The target is a DUF732 domain-containing protein from Mycobacterium talmoniae. Its site is a mostly helical surface, mixing hydrophobic and charged side chains, together with the loop at the end of the chain.

Target sequence: MRLANLLAPLVGLGVTLASPAHATGPTDTEFLHTLDQAQITYTSPDAAISYAQRVCQALDDDKPDKDILSLMISDNPTLLEWQAGAFLGASVAAYCPQHNR

The binder is a nanobody, numbered sequentially rather than by an antibody scheme, and it starts as: QVQLQESGGGLVQAGGSLRLSCAASGRTRFIYASGWYRQAPGKERELVATITGLGRTEYADSVRGRFTIARDNAKNTVYLQMNSLNPEDTAVYYCNAVAFPYGSADTTDYWGQGTQVTVSS

Here is the predicted structure of the unmutated complex.
């Protein structure tokens, strides 16, 4: 059951929420490298990046960090609390640096 | 990138109470755990209590039931309430925060300057 990841993609019934082909840039490479260092598993790079963008949206919506971390762990029950923190930090650094506070 | 400032130490008689505070400033969003350590003369620094971002706490056996760690997220401040103090609690108490610096999976420990707690008989 190692297929549970941070990457609970929103695939709706009859609709696939596929991003356009996303060219992996230096920012994406740094983000994925950070996840690998934290031993965070993901289904695919695109899924990890999509989840990071959803984290950024939650921060834009003023969702408390505690709630975001709780949701990550609920979505990915094997995720340790420090790994959820690492994912939050990497997401902010890569995709929403205005939330680096 | 995180600064920690302890306060609340001092001299107290055995059986008394103190409350230590640790105010964090700087880039505090990425602190995932905070804690208190102490170091008595001639001894190694030892863990006293920790608290995580989700509120999970752990205590050293020597302080369990007497000390309480708490966090006020609005103030970015961690407290250590110390009750039923005895002379063996005499030490310099250090605040610690463990954070993921901007864009890193490697944790970094931040430490305060320490605050003296002296418990007289």
């Amino acid at each position: 059951m190692r297929l549970a990841n941070l990457l609970a993609p929103l695939v709706g019934l009859g609709v696939t929420l596929a991003s356009p082909a996303h060219a992996t840039g230096p920012t994406d490479t740094e983000f994925l490298h950070t996840l690998d260092q934290a031993q965070i598993t993901y289904t695919s790079p695109d899924a990890a990046i999509s989840y990071a963008q959803r984290v950024c949206q939650a921060l834009d919506d003023d969702k408390p960090d505690k709630d975001i971390l709780s949701l990550m762990i609920s979505d990915n029950p094997t995720l340790l609390e420090w790994q959820a923190g690492a994912f939050l930090g990497a997401s902010v650094a890569a995709y929403c640096p205005q939330h680096n506070r | 990138q995180v600064q920690l400032q302890e306060s609340g130490g001092g001299l107290v008689q055995a059986g008394g109470s103190l409350r230590l505070s640790c105010a964090a400033s700087g880039r505090t969003r990425f602190i995932y755990a905070s804690g208190w350590y102490r170091q008595a003369p001639g001894k190694e620094r030892e863990l006293v209590a920790t608290i995580t971002g989700l509120g999970r706490t752990e205590y050293a056996d020597s302080v369990r039931g007497r000390f309480t760690i708490a966090r006020d997220n609005a103030k970015n401040t961690v407290y250590l309430q110390m009750n039923s103090l005895n002379p063996e609690d005499t030490a310099v108490y250090y605040c610690n925060a463990v954070a993921f610096p901007y864009g890193s999976a490697d944790t970094t420990d931040y430490w305060g300057q320490g605050t003296q707690v002296t418990v007289s008989s």

All structures and changes in binding described here are computed, not measured.

At the start, the binder's CDR1 reaches the target's terminal loop and nearby helices, CDR2 gathers around target Glu81, and CDR3 extends to target Thr34, Gln37 and Ala38. Each variant is made from the running best and compared with it.

What happens when binder Arg56 goes to His and Phe100 to Thr?

Result: The variant ranks about the same, and the starting design stays. Arg56 originally forms a salt bridge with target Glu81, while Phe100 rests against target Trp82, Gly85 and Ala86. The variant cannot be placed reliably, so what replaces those contacts is unknown.

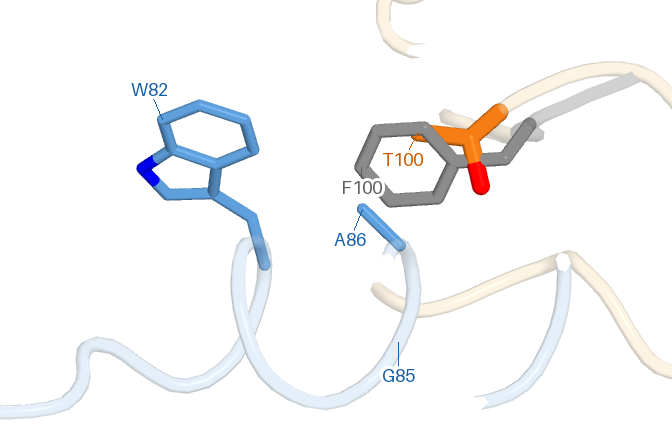
Phe100 to Thr beside target Trp82, Gly85 and Ala86, with the old side chain gray, the new one orange and target residues blue. Each close-up shows one of several predicted models, with close polar atoms joined by dashes; the text follows the consensus of the predictions, so the two can differ.

How does the binder fare with Arg29 to Ser and Tyr102 to Arg?

Result: It is a poorer predicted binder. Arg29 makes a salt bridge with target Asp65 and hydrogen bonds to the backbone of target His99 and Arg101. Tyr102 lies against target Ala93 and Asn100, hydrogen bonding to the Ala93 backbone. Disturbing either set could be costly, but the new pose is uncertain.

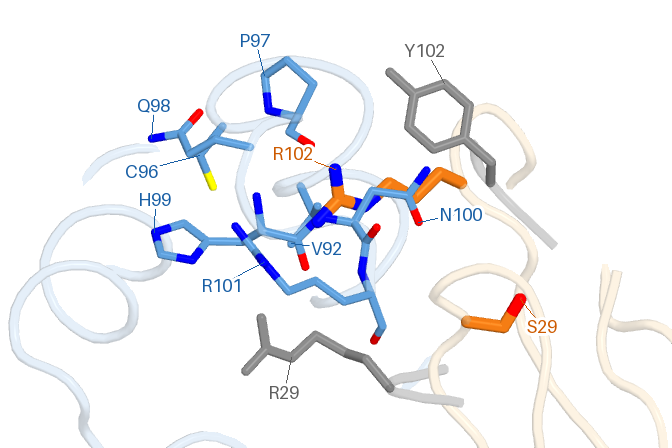
Arg29 to Ser and Tyr102 to Arg, overlaid on the earlier pose near target Val92, His99, Asn100 and Arg101.

What about Arg29 to Phe with Tyr102 to His?

Result: The pair is computed to be unfavorable. Phenylalanine has no charge to offer target Asp65, and histidine has less reach than tyrosine toward target Ala93. Without a dependable pose, both explanations are conjecture.

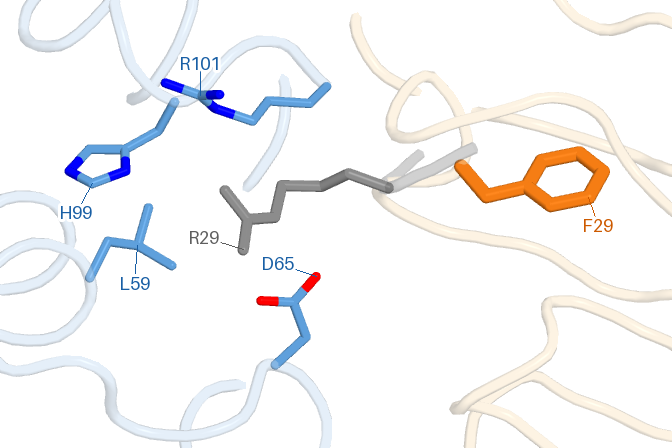
Arg29 to Phe, overlaid on the earlier pose near target Leu59, Asp65, His99 and Arg101.

And if Tyr102 to His comes with Tyr32 to Ala?

Result: This variant ranks worse. Alanine removes the ring that meets target Trp82, but the new contacts are unresolved and neither swap can be singled out.

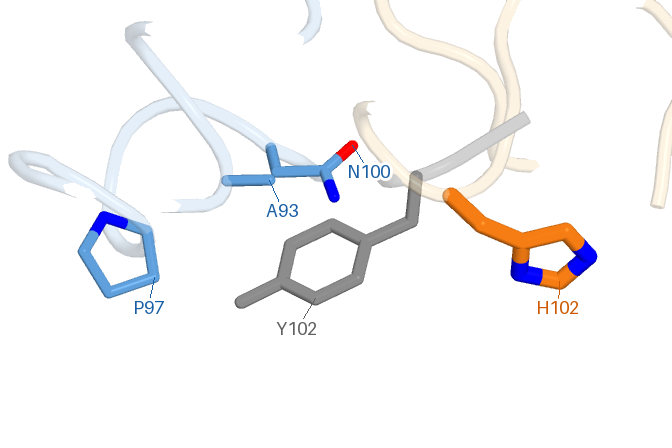
Tyr102 to His beside target Ala93, Pro97 and Asn100.

What does Arg29 to Gln do alone?

Result: The swap is expected to hurt. Glutamine can still hydrogen bond, but it is shorter and neutral. Although no trustworthy pose emerges, this suggests that the salt bridge to target Asp65 matters, consistent with the serine and phenylalanine variants.

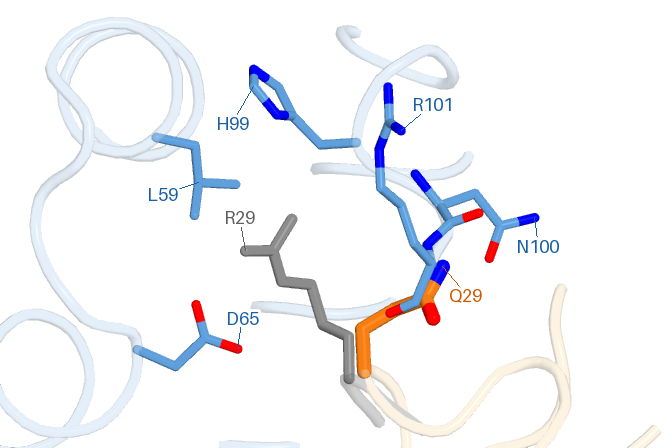
Arg29 to Gln, overlaid on the earlier pose near target Asp65, His99 and Arg101.

What follows from Gly53 to Lys and Ala105 to Ile?

Result: The modelled interface improves greatly, and this becomes the running best. Lys53 lies against target Leu69, giving up glycine's backbone hydrogen bond to target Glu81. Ile105 keeps alanine's contacts with target Gln37 and Ala38, but not Thr34.

Elsewhere, binder Phe30 gains target Leu88 and binder Leu54 gains target Leu69, while hydrogen bonds from binder Tyr102 and Gly103 to target Ala93 and Thr34 disappear. Added nonpolar contact plausibly outweighs the lost bonds, though the credit cannot be divided between the swaps.

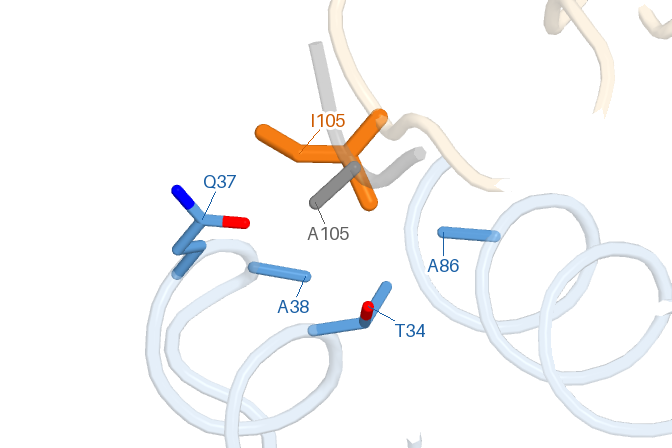
Ala105 to Ile beside target Thr34, Gln37, Ala38 and Ala86.

What is the effect of Thr108 to Asp in CDR3?

Result: The variant ranks worse. Neither residue holds a lasting contact with the target, although binder Phe30 loses target Leu88. The new negative charge may act indirectly; the contacts do not show how.

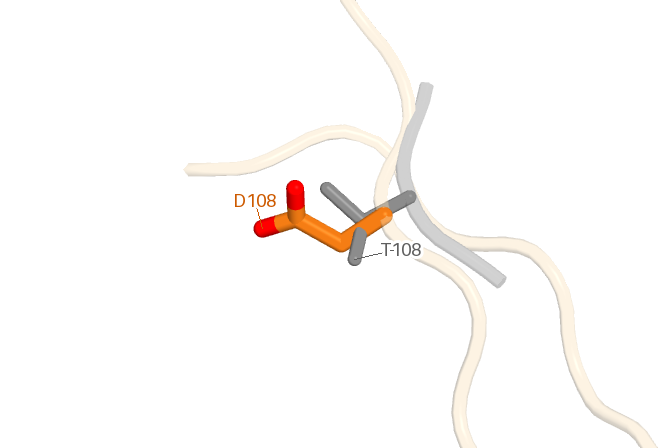
Thr108 to Asp, with no target residue near enough to draw.

How do Arg27 to Tyr and Tyr32 to Gly work together?

Result: They make a far poorer predicted binder. Arg27 hydrogen bonds to target Asn100 and leans on it and target Arg101, whereas Tyr27 only grazes them. Gly32 gives up target Trp82 and merely brushes Glu81, and binder Phe100 loses target Gly85 and Ala86. New polar bonds from binder Lys53 and Tyr102 apparently cannot repay the lost packing.

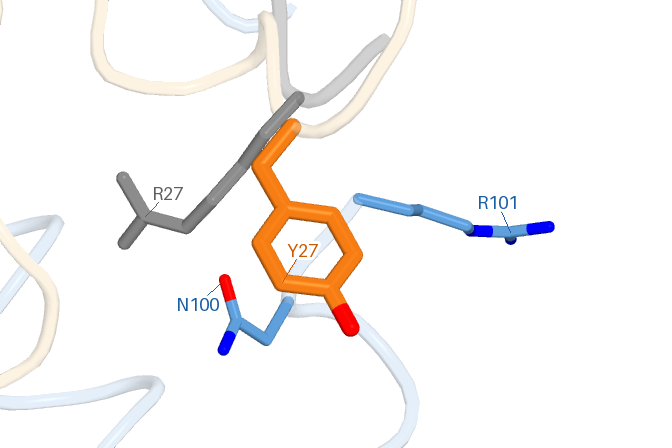
Arg27 to Tyr beside target Asn100 and Arg101.

What comes of Phe30 to Val in CDR1?

Result: The modelled interface deteriorates sharply. The phenylalanine ring spans target Leu88, Gly89, Val92 and Asn100, while valine only skims target Asn100 and Arg101. A helix glycine leaves room for a ring to settle, and valine is probably too short to fill it. Binder Lys53 gains a salt bridge with target Asp65 without rescuing the variant.

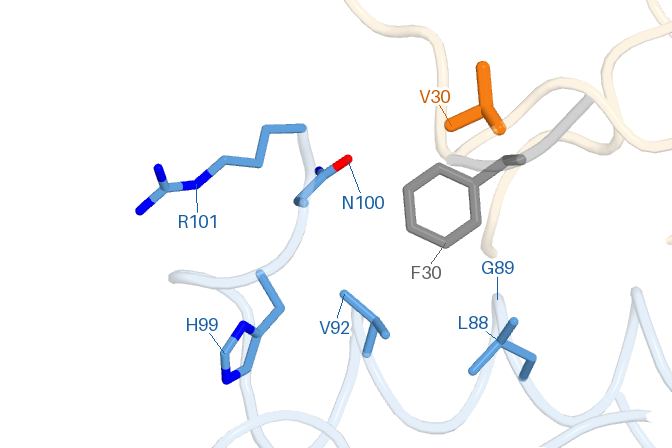
Phe30 to Val beside target Leu88, Gly89, Val92 and Asn100.

How does Ile105 to Phe compare?

Result: It ranks far worse. The ring keeps target Gln37 but loses Ala38. Binder Arg27 also loses its hydrogen bond to target Asn100, and Phe30 its contact with target Leu88, although Lys53 pairs with target Asp65. These distant changes suggest that the bulky ring shifts how the nanobody sits.

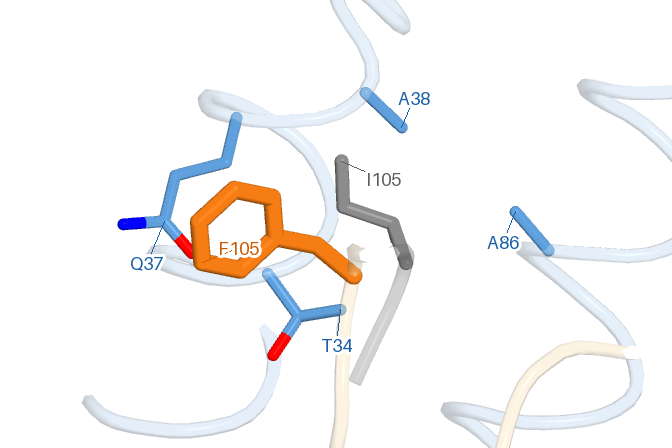
Ile105 to Phe beside target Thr34, Gln37, Ala38 and Ala86.

What does Phe30 to Gly change?

Result: The swap is computed to be strongly unfavorable. Glycine keeps none of the ring's contacts, and binder Arg27 loses its hydrogen bond to target Asn100, while Lys53 again pairs with target Asp65. Taken with valine, this points to Phe30 as a hydrophobic anchor.

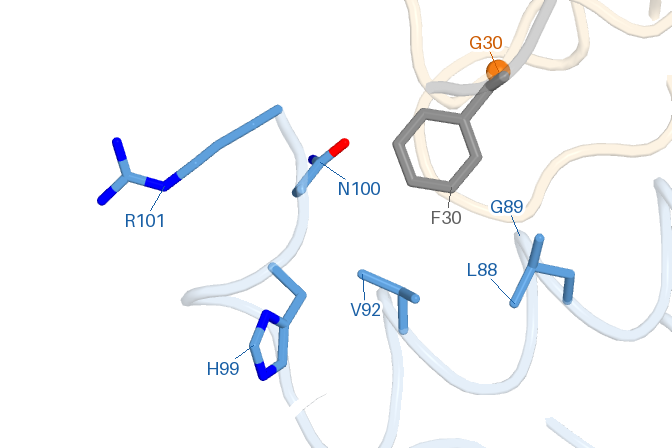
Phe30 to Gly beside target Leu88, Gly89, Val92 and Asn100.

Where do Arg29 to Leu and Thr52 to Ile lead?

Result: Together they are expected to hurt a great deal. Leucine cannot form the salt bridge with target Asp65, and isoleucine lacks threonine's hydroxyl for bonding to target Glu81. Both acids may lose a partner, but the variant's placement is too uncertain to confirm it.

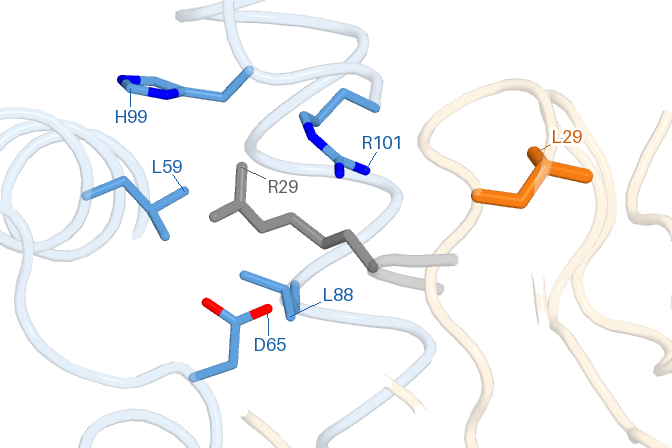
Arg29 to Leu, overlaid on the earlier pose near target Leu59, Asp65, His99 and Arg101.

What about Tyr32 to Lys with Ala33 to Arg?

Result: This is a better predicted binder, and both swaps join the running best. Lys32 keeps the contact with target Trp82, whose ring can suit a long cationic side chain; the earlier alanine and glycine lack that reach. Position 33 has no persistent target contact before or after. Hydrogen bonds return between the binder's Lys53 backbone and target Glu81, and between binder Tyr102 and target Ala93. Either swap could be responsible.

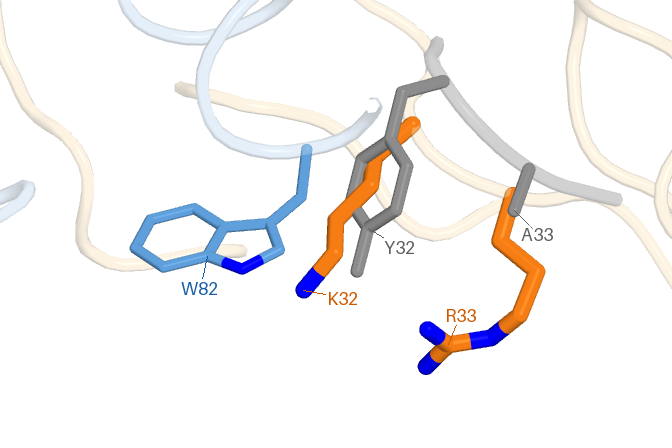
Tyr32 to Lys and Ala33 to Arg, shown with target Trp82.

How do Glu58 to Lys and Tyr102 to Thr fare?

Result: The modelled interface deteriorates. Neither residue at position 58 steadily engages the target. Thr102 hydrogen bonds to target Asn100 but gives up tyrosine's packing and its bond to target Ala93. The missing ring is a plausible cause, though the charge reversal may contribute.

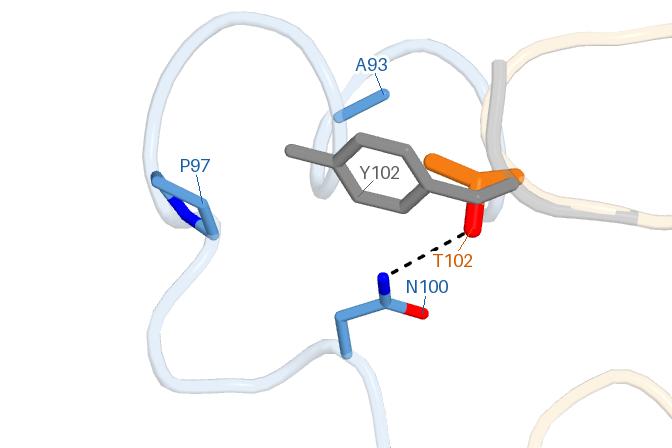
Tyr102 to Thr beside target Ala93, Pro97 and Asn100.

What happens with binder Pro101 to Arg?

Result: The swap is computed to be favorable and enters the running best. Neither side chain makes a stable target contact. Binder Gly103 regains its backbone hydrogen bond to target Thr34, while Tyr102 loses its bond to target Ala93 and Arg27 its packing against target Asn100. Removing proline may let CDR3 settle differently, or the added charge may help; the contacts leave this open.

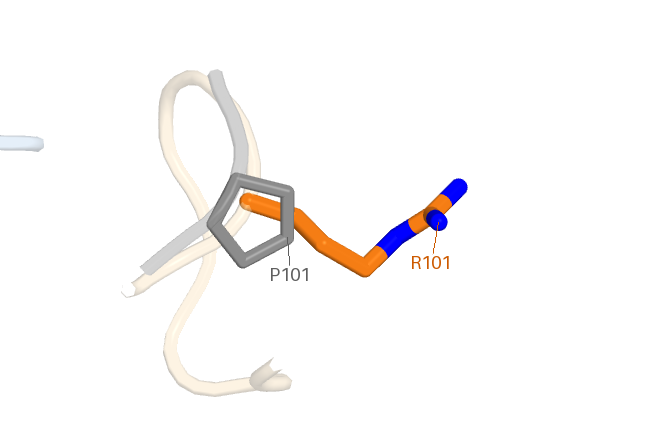
Binder Pro101 to Arg, with no target residue near enough to draw.

What do Lys53 to Phe and Tyr102 to Thr do together?

Result: The variant ranks worse. Phe53 keeps lysine's contacts with target Leu69 and Glu81 and adds Asp65 and Lys66, but binder Thr52 no longer packs against target Glu81. Thr102 again trades ring packing for a hydrogen bond to target Asn100. The cost could come from that trade, from removing a positive charge near the target's acids, or from both.

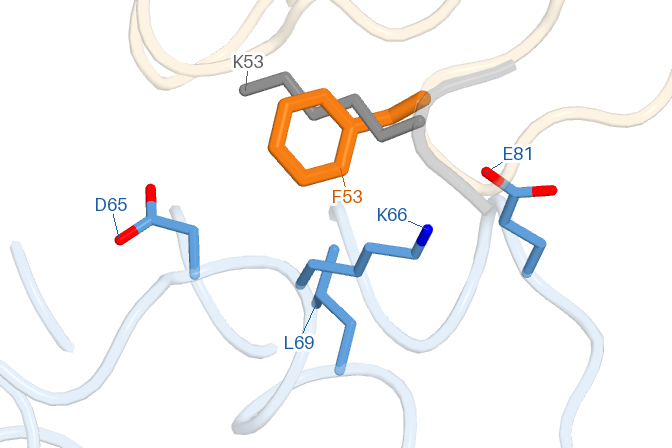
Lys53 to Phe beside target Asp65, Lys66, Leu69 and Glu81.

The overall best carries Tyr32 to Lys, Ala33 to Arg, Gly53 to Lys, Pro101 to Arg and Ala105 to Ile. It is a far better predicted binder than the start, with a confidently modelled interface.

Final sequence: QVQLQESGGGLVQAGGSLRLSCAASGRTRFIKRSGWYRQAPGKERELVATITKLGRTEYADSVRGRFTIARDNAKNTVYLQMNSLNPEDTAVYYCNAVAFRYGSIDTTDYWGQGTQVTVSS

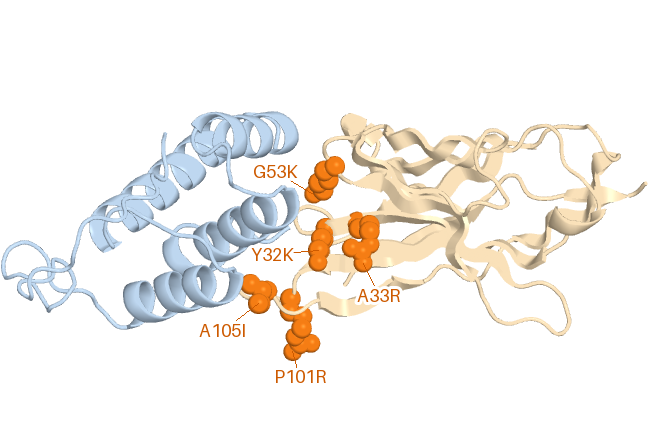
The whole final complex, with the target pale blue, the binder pale orange and side chains that differ from the start as orange spheres.

For this target, the predictions most clearly favor a large hydrophobic ring at binder position 30, over target Gly89 and Val92, and arginine at position 29, paired with target Asp65 despite the like charge of target Arg101 nearby. At binder position 105, isoleucine suits target Gln37 and Ala38 much better than phenylalanine.

Paired swaps give more tentative support to a hydrogen bond donor at binder position 52 for target Glu81, lysines at 32 and 53 against target Trp82 and Leu69, and tyrosine at 102 beside target Ala93 and Asn100. Every accepted variant adds positive charge, but so do some rejected ones, so charge alone is no guide. The predictions argue against shrinking binder Phe30, neutralizing Arg29, putting a bulky ring at 105 or placing aspartate at 108.